Scientist: The target is the putative mRNA interferase YoeB from Bacteroidota.

Target sequence: MSFGFTSQFKKDFKKLKSENSKLSSKVMELLFSIEDCLNRPLEGIGQPELLKGNLARCYSRRINQKHRLIYTYSSKDKIELISCYGHYSDK

Starting nanobody, numbered sequentially like the target: QVQLQESGGGLVQAGGSLRLSCAASGSIADVFFITWYRQAPGKQREWVATMDWDDDVSYASSVEGRFTLSRDNAKNTVYLQMNSLKPEDTAVYYCNLLDESGQYWGQGTQVTVSS

Predicted complex (target, then binder):
Amino acid sequence: MSFGFTSQFKKDFKKLKSENSKLSSKVMELLFSIEDCLNRPLEGIGQPELLKGNLARCYSRRINQKHRLIYTYSSKDKIELISCYGHYSDK
Amino acid sequence: QVQLQESGGGLVQAGGSLRLSCAASGSIADVFFITWYRQAPGKQREWVATMDWDDDVSYASSVEGRFTLSRDNAKNTVYLQMNSLKPEDTAVYYCNLLDESGQYWGQGTQVTVSS
């Protein structure tokens, strides 16, 4: 299994860290849960859900009330991390 | 596959210092995240610190100002310098690396801080 990190995810992670360093910890826990639940994409922490519309085939996990981790499975064993700052419905 | 071995734990009096090492069997230059966790008996695993790909480090509030995460890529080794140790720092400490192949865990090293 592998992770891909987009430039948007990296930019977002820096913003989370500057806002509250505990949010960095939450992102790390979500990544571990995604790997542990590779065959069960809607299980694990953060209330994972499959998104619709222009974010179809993307998954979301909750970082906190404001922020979501958005990611997709680019293959069975490869996950692309897309964003982790803000909420997709606020845009 | 990269294998991780922690060392440097032991028994220390409160107020003392320890330096933990995490030796990797392969290169750590391209890892995305380096994280230390700790787990005391009967408790959930607790996040301690994470270093990102730019070597920027985030610390848990319980250790900030006392612990320093660093690495030496030439030696493929990660360090956790722990100063001003308290009895509540007593735990098994684990290092974790996350790269594009996934995450890797060490077996842990025991730190015991006596009052």
């Amino acid at each position: 299994m592998s992770f891909g990190f987009t430039s948007q995810f990296k930019k977002d992670f820096k913003k989370l860290k500057s806002e509250n360093s505990k949010l960095s910890s939450k992102v790390m826990e979500l990544l571990f849960s995604i790997e542990d639940c590779l065959n069960r994409p809607l299980e694990g922490i953060g209330q994972p859900e499959l998104l619709k519309g222009n974010l179809a085939r993307c998954y979301s996990r909750r970082i906190n009330q404001k922020h979501r981790l958005i990611y997709t499975y680019s293959s069975k064993d490869k996950i692309e991390l897309i964003s982790c700052y803000g909420h997709y419905s606020d845009k | 596959q990269v294998q991780l071995q922690e060392s440097g734990g032991g028994l220390v009096q409160a107020g003392g210092s320890l330096r933990l090492s995490c030796a990797a069997s392969g290169s750590i230059a391209d890892v995305f995240f380096i994280t230390w966790y700790r787990q005391a008996p009967g408790k959930q695993r607790e996040w301690v610190a994470t270093m990102d790909w730019d070597d920027d480090v985030s610390y848990a509030s319980s250790v900030e100002g006392r612990f320093t995460l660093s690495r030496d890529n030439a030696k493929n080794t990660v360090y956790l310098q722990m100063n001003s140790l308290k009895p509540e720092d007593t735990a098994v400490y684990y290092c974790n690396l996350l790269d594009e192949s996934g995450q890797y865990w060490g077996q842990g090293t025991q730190v015991t801080v006596s009052s």

Colleague: All structures and effects here are computed, not measured by experiment.

Scientist: Evaluate the effect of the binder mutations Ile34→Met, Asp52→Ser and Gln103→Phe on affinity.

Colleague: Predicted affinity increases, making this the incumbent. In CDR3, Gln103 packs against target Phe32 and Glu35; phenylalanine adds target Phe3, Met28 and Leu31, a hydrophobic patch suited to a ring. In CDR2, Ser52 trades a salt bridge to target Lys14 for packing on Phe13 and a hydrogen bond to Lys17, which binder Asp54 and Asp56 now also engage. Position 34 makes no lasting contact either way. No mutation can take sole credit.

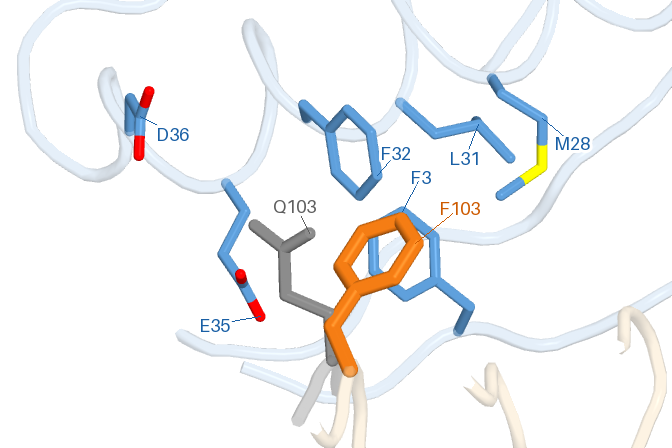
Gln103→Phe near target Phe3, Met28, Leu31, Phe32 and Glu35, with the old side chain gray, the new orange and the target blue. Throughout, dashed lines are the polar contacts of just the one model drawn; the text counts only contacts that most of the models share.

Scientist: Would Val31→Ala, Phe32→Gly and Gly102→Arg be a step backward?

Colleague: Yes, predicted binding worsens sharply, and no reliable pose emerges. Binder Val31 and Gly102 have little contact to lose, but its CDR1 Phe32 rests against target Phe5, Phe9 and Lys10. Removing that ring is the likeliest cause.

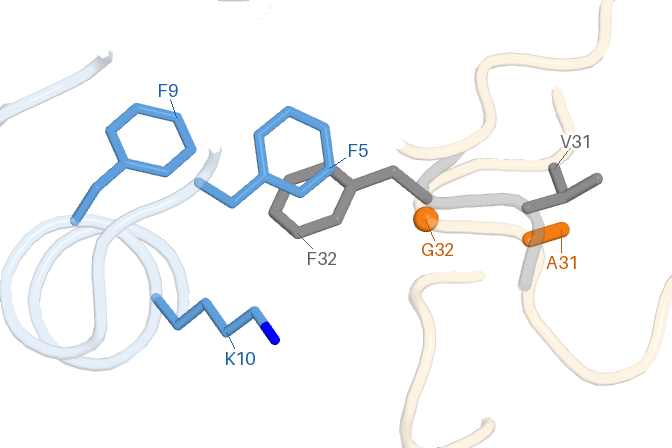
Phe32→Gly and Val31→Ala, with target Phe5, Phe9 and Lys10.

Scientist: True or false: Phe33→Ser, Ser58→Leu and Gly102→Phe would boost affinity.

Colleague: False; predicted affinity goes far down. Binder Phe33 covers target Phe13, Met28 and Leu31, whereas serine only grazes Met28. In CDR2, Leu58 packs against target Ser21 and Ser24 but cannot keep the hydrogen bond to Ser24. Both losses plausibly outweigh Phe102's new contact with target Ser2.

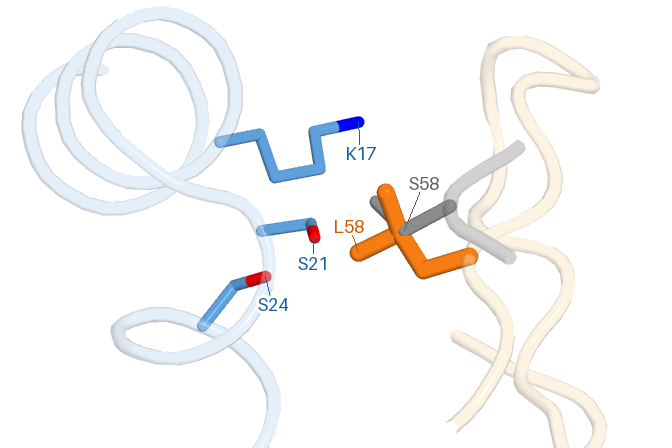
Ser58→Leu beside target Lys17, Ser21 and Ser24.

Scientist: Say what Phe32→Gly with Ser101→Gly does to the interaction.

Colleague: It loosens the modelled interaction greatly. Binder position 101 brushes target Met1 and Ser2 either way, while Gly32 hardly reaches target Phe5. Binder Phe33 picks up target Phe5 and Phe9, apparently without replacing the missing ring.

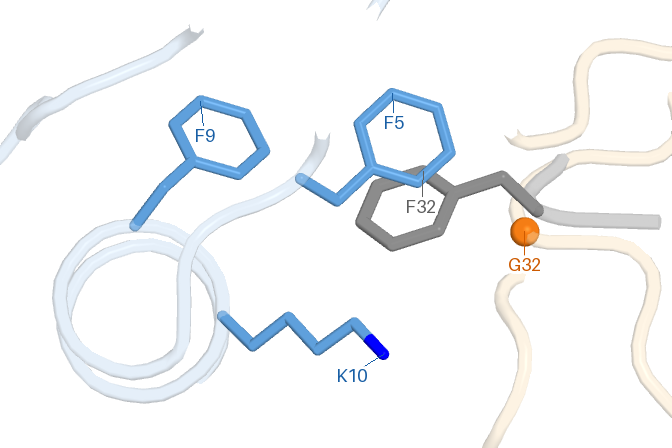
Phe32→Gly facing target Phe5, Phe9 and Lys10.

Scientist: How does Phe32→Gly alone affect affinity?

Colleague: Predicted affinity decreases steeply, so this mutation is damaging by itself. Packing against target Phe5, Phe9 and Lys10 all but vanishes, and binder Asp54 loses its salt bridge to target Lys17. Glycine probably leaves that aromatic surface poorly covered.

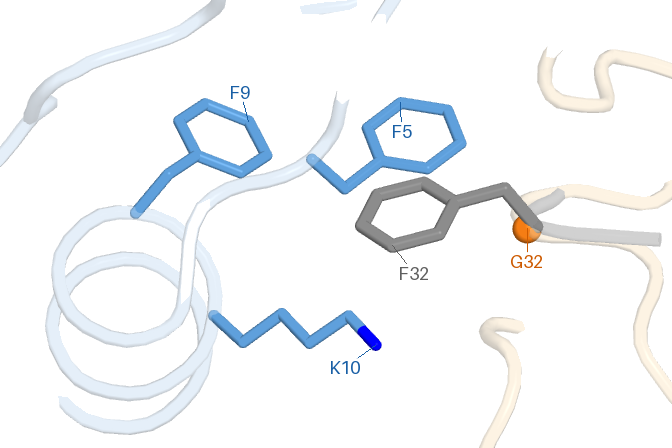
Phe32→Gly, with target Phe5, Phe9 and Lys10 drawn.

Scientist: Would Ser101→Gly with Gly102→Arg set the binder back?

Colleague: No, it is a predicted step forward and the new incumbent. Both CDR3 positions previously just skim the target. Now Gly101 takes over from binder Glu100 the backbone hydrogen bond to Phe3, on a target strand, and Arg102 packs against target Ser2. Moving the glycine may let the loop settle better, although binder Leu98 lets go of target Phe3, and Phe103 of target Glu35. Both mutations appear earlier alongside Phe32→Gly, which probably masked any benefit.

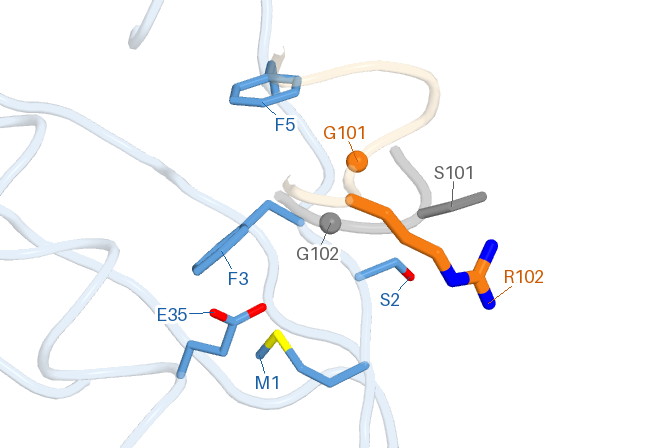
Ser101→Gly and Gly102→Arg near target Met1, Ser2, Phe3, Phe5 and Glu35.

Scientist: True or false: Thr35→Met, Arg102→Thr and Phe103→Trp would raise affinity.

Colleague: False; computed affinity drops heavily. Binder Trp103 gains a hydrogen bond to target Glu35 but gives up Met28, and Thr102 loses arginine's contact with target Ser2. CDR1 position 35 stays marginal. Binder Phe32 also leaves target Phe9, hinting that the added bulk shifts the fit.

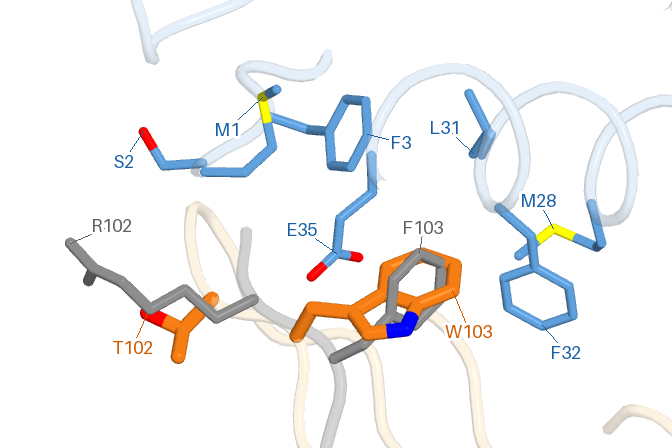
Phe103→Trp and Arg102→Thr near target Ser2, Phe3, Met28 and Glu35.

Scientist: What do Phe32→Tyr, Arg102→His and Phe103→Trp do to the interaction?

Colleague: They loosen it considerably in the prediction. Binder Tyr32 keeps target Phe5 and Lys10 but not Phe9, and His102 scarcely reaches target Ser2. Trp103 retains all of phenylalanine's partners and bonds to target Glu35, yet binder Trp47 and Ser58 lose packing on target Lys22 and Ser21, as in the previous step. Tryptophan may disturb the seating, but it is never tried alone.

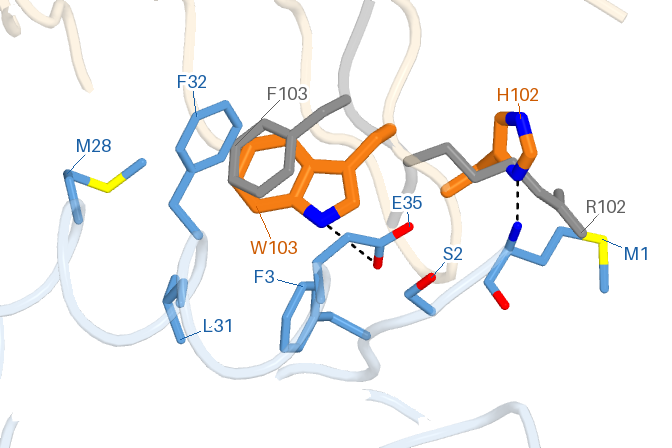
Phe103→Trp and Arg102→His near target Ser2, Phe3, Leu31 and Glu35.

Scientist: Evaluate Asp56→Leu, Ser58→Asn and Gly101→Leu.

Colleague: Expected affinity decreases greatly. Binder Leu56 replaces a salt bridge to target Lys17 with mere packing. Leu101 bonds to the backbone of target Ser2 instead of Phe3, and binder Arg102 loses its hold on Ser2. Asn58 preserves serine's contacts, so the lost charge and altered strand pairing seem likelier causes.

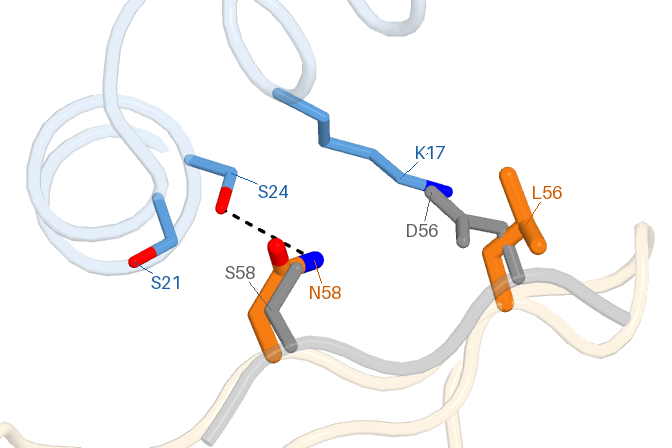
Ser58→Asn and Asp56→Leu beside target Lys17, Ser21 and Ser24.

Scientist: Would Asn96→Lys with Arg102→Lys be a step backward?

Colleague: Yes, modelled binding worsens a great deal. In CDR3, Asn96 only grazes target Met28 and Phe32, while lysine packs against that Phe32 and forms a salt bridge with Glu35. However, Lys102 loses packing on target Ser2, and binder Ser58 its hydrogen bond to target Ser24. A charge beside the hydrophobic patch may cost more in lost hydration than the bridge repays.

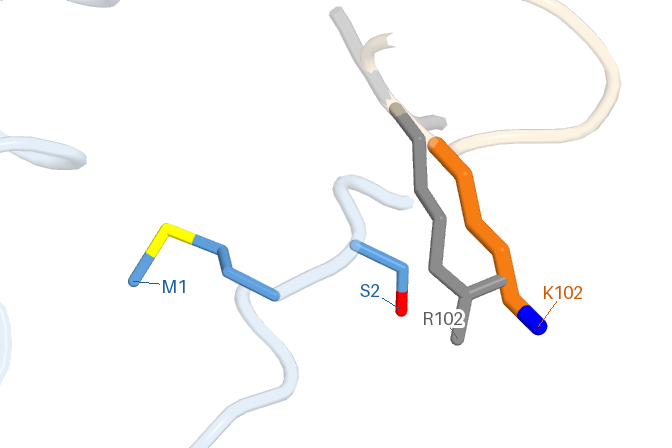
Arg102→Lys beside target Met1 and Ser2.

Scientist: True or false: Asp99→Ile would boost affinity.

Colleague: True, predicted affinity goes up, and this becomes the incumbent. Neither residue at this CDR3 position has a steady target contact, and the only gain is binder Phe33 packing against target Leu31. The contacts do not really explain it; an effect on loop shape is possible.

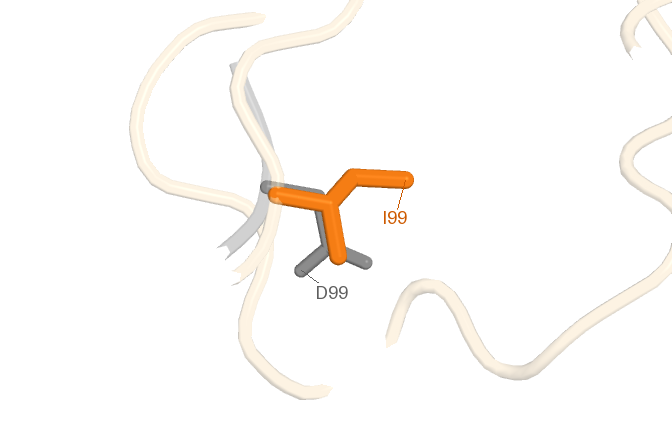
Asp99→Ile, with no target residue close enough to draw.

Scientist: Say what Phe33→Tyr, Trp53→Gln and Gly101→Thr do to the interaction.

Colleague: They loosen the predicted interaction severely, leaving no trustworthy pose. Binder Tyr33 brings a hydroxyl to a hydrophobic site, Gln53 removes the CDR2 ring lying against target Lys10, Phe13 and Lys14, and Thr101 adds branching where the backbone pairs with target Phe3. Any could be responsible.

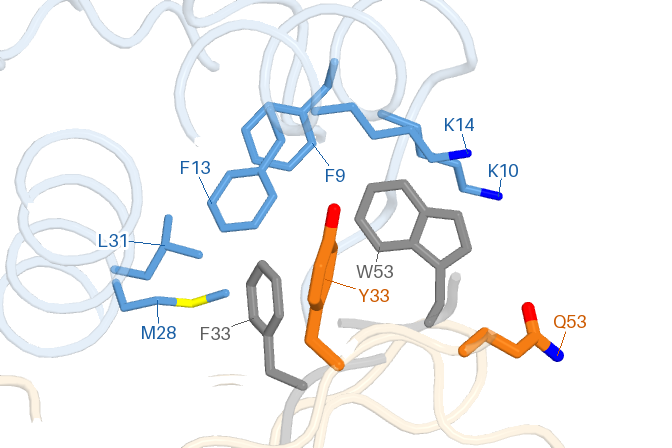
Phe33→Tyr and Trp53→Gln near target Lys10, Phe13, Lys14, Met28 and Leu31.

Scientist: What is the effect of Leu98→Tyr on affinity?

Colleague: Predicted affinity decreases sharply. In CDR3, Leu98 packs against target Phe5; tyrosine keeps that and adds packing and a hydrogen bond to target Phe3. But binder Phe32 loses target Phe9, and binder Phe33 loses target Leu31. The larger ring seems to displace its neighbours.

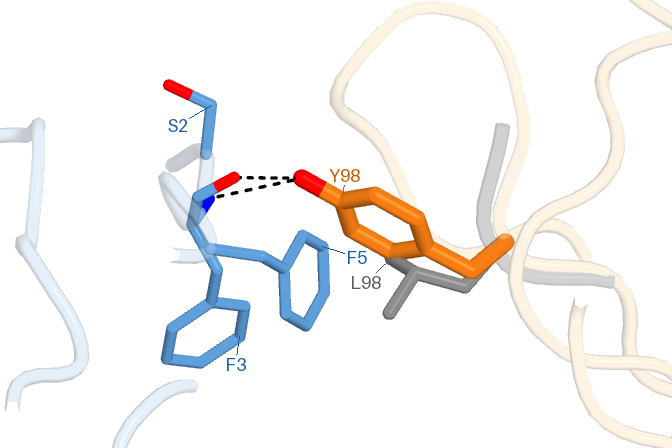
Leu98→Tyr beside target Ser2, Phe3 and Phe5.

Scientist: Would Gly101→Val with Phe103→Tyr be a setback?

Colleague: Yes, computed binding is far worse, with no dependable pose to inspect. Branched Val101 might hinder the backbone bond to target Phe3, or Tyr103's hydroxyl might sit badly in the hydrophobic patch around target Met28.

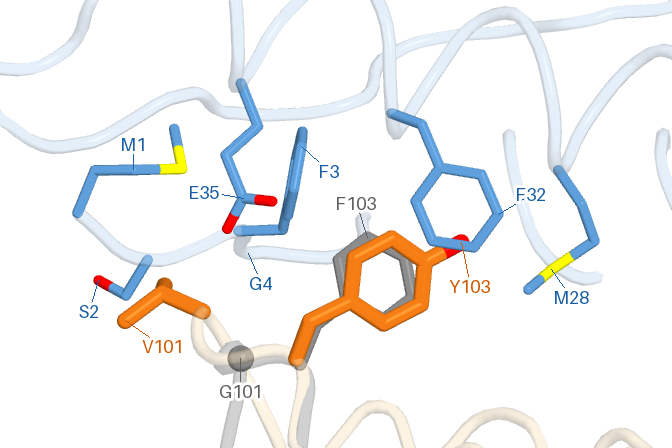
Phe103→Tyr and Gly101→Val laid onto the incumbent's pose, near target Phe3, Met28, Phe32 and Glu35.

Scientist: True or false: Asp56→Glu with Gly101→Ala would improve affinity.

Colleague: False; predicted affinity goes down. Binder Ala101 keeps the backbone bond to target Phe3 and adds packing on Ser2. Glu56 loses the salt bridge to target Lys17 despite keeping its charge, suggesting that side-chain length matters there.

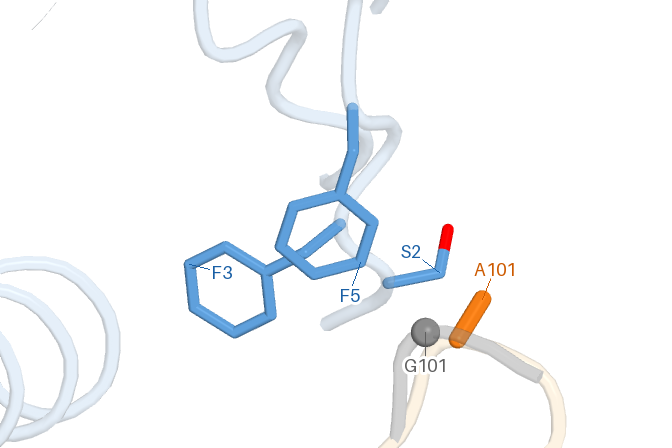
Gly101→Ala beside target Ser2, Phe3 and Phe5.

Scientist: What do Asp54→Glu and Ser58→Thr do to the interaction?

Colleague: They loosen it in the model. Binder Glu54 bridges to target Lys14 instead of Lys17. Thr58 still packs against target Ser21 but loses serine's hydrogen bonds to Ser24 and the Ser21 backbone. The smaller originals seem to fit this polar stretch better.

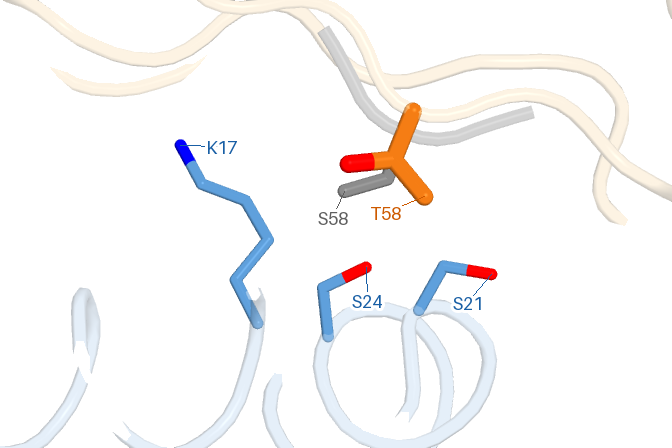
Ser58→Thr beside target Lys17, Ser21 and Ser24.

Scientist: Which design is best overall?

Colleague: The incumbent carrying Ile34→Met, Asp52→Ser, Asp99→Ile, Ser101→Gly, Gly102→Arg and Gln103→Phe. Its modelled interface is confident, and it is predicted to bind far better than the start.

Its sequence: QVQLQESGGGLVQAGGSLRLSCAASGSIADVFFMTWYRQAPGKQREWVATMSWDDDVSYASSVEGRFTLSRDNAKNTVYLQMNSLKPEDTAVYYCNLLIEGRFYWGQGTQVTVSS

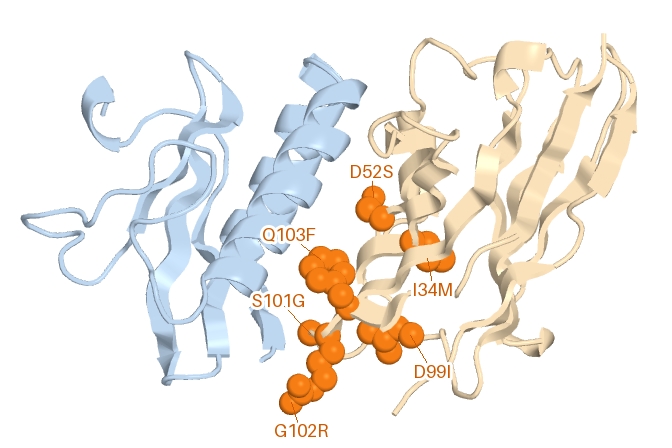
The whole final complex, with the target pale blue, the binder pale orange and the changed side chains as orange spheres.

Scientist: What does this target want from a binder?

Colleague: The predictions favor aromatic rings on its hydrophobic face: binder Phe32 against target Phe5 and Phe9, Phe33 and Trp53 around target Phe13, and Phe103 against target Phe3, Met28, Leu31 and Phe32. Binder Leu98 fits against target Phe5, and Ile99 helps without direct contact.

Around that core, they favor short polar side chains: binder Ser52, Asp54 and Asp56 for target Lys17, and Ser58 for target Ser21 and Ser24. At the target's N-terminal strand, binder Gly101 pairs with the Phe3 backbone while Arg102 lies against Ser2.

The clearest things to avoid are stripping the ring from binder position 32 and putting tyrosine at 98. With less certainty, since they come in combinations, the predictions disfavor replacing the core phenylalanines with tyrosine or tryptophan, lengthening the aspartates, adding bulk at 101 and placing lysine at 96. An extra hydrogen bond or salt bridge does not appear to make up for disturbing the existing fit.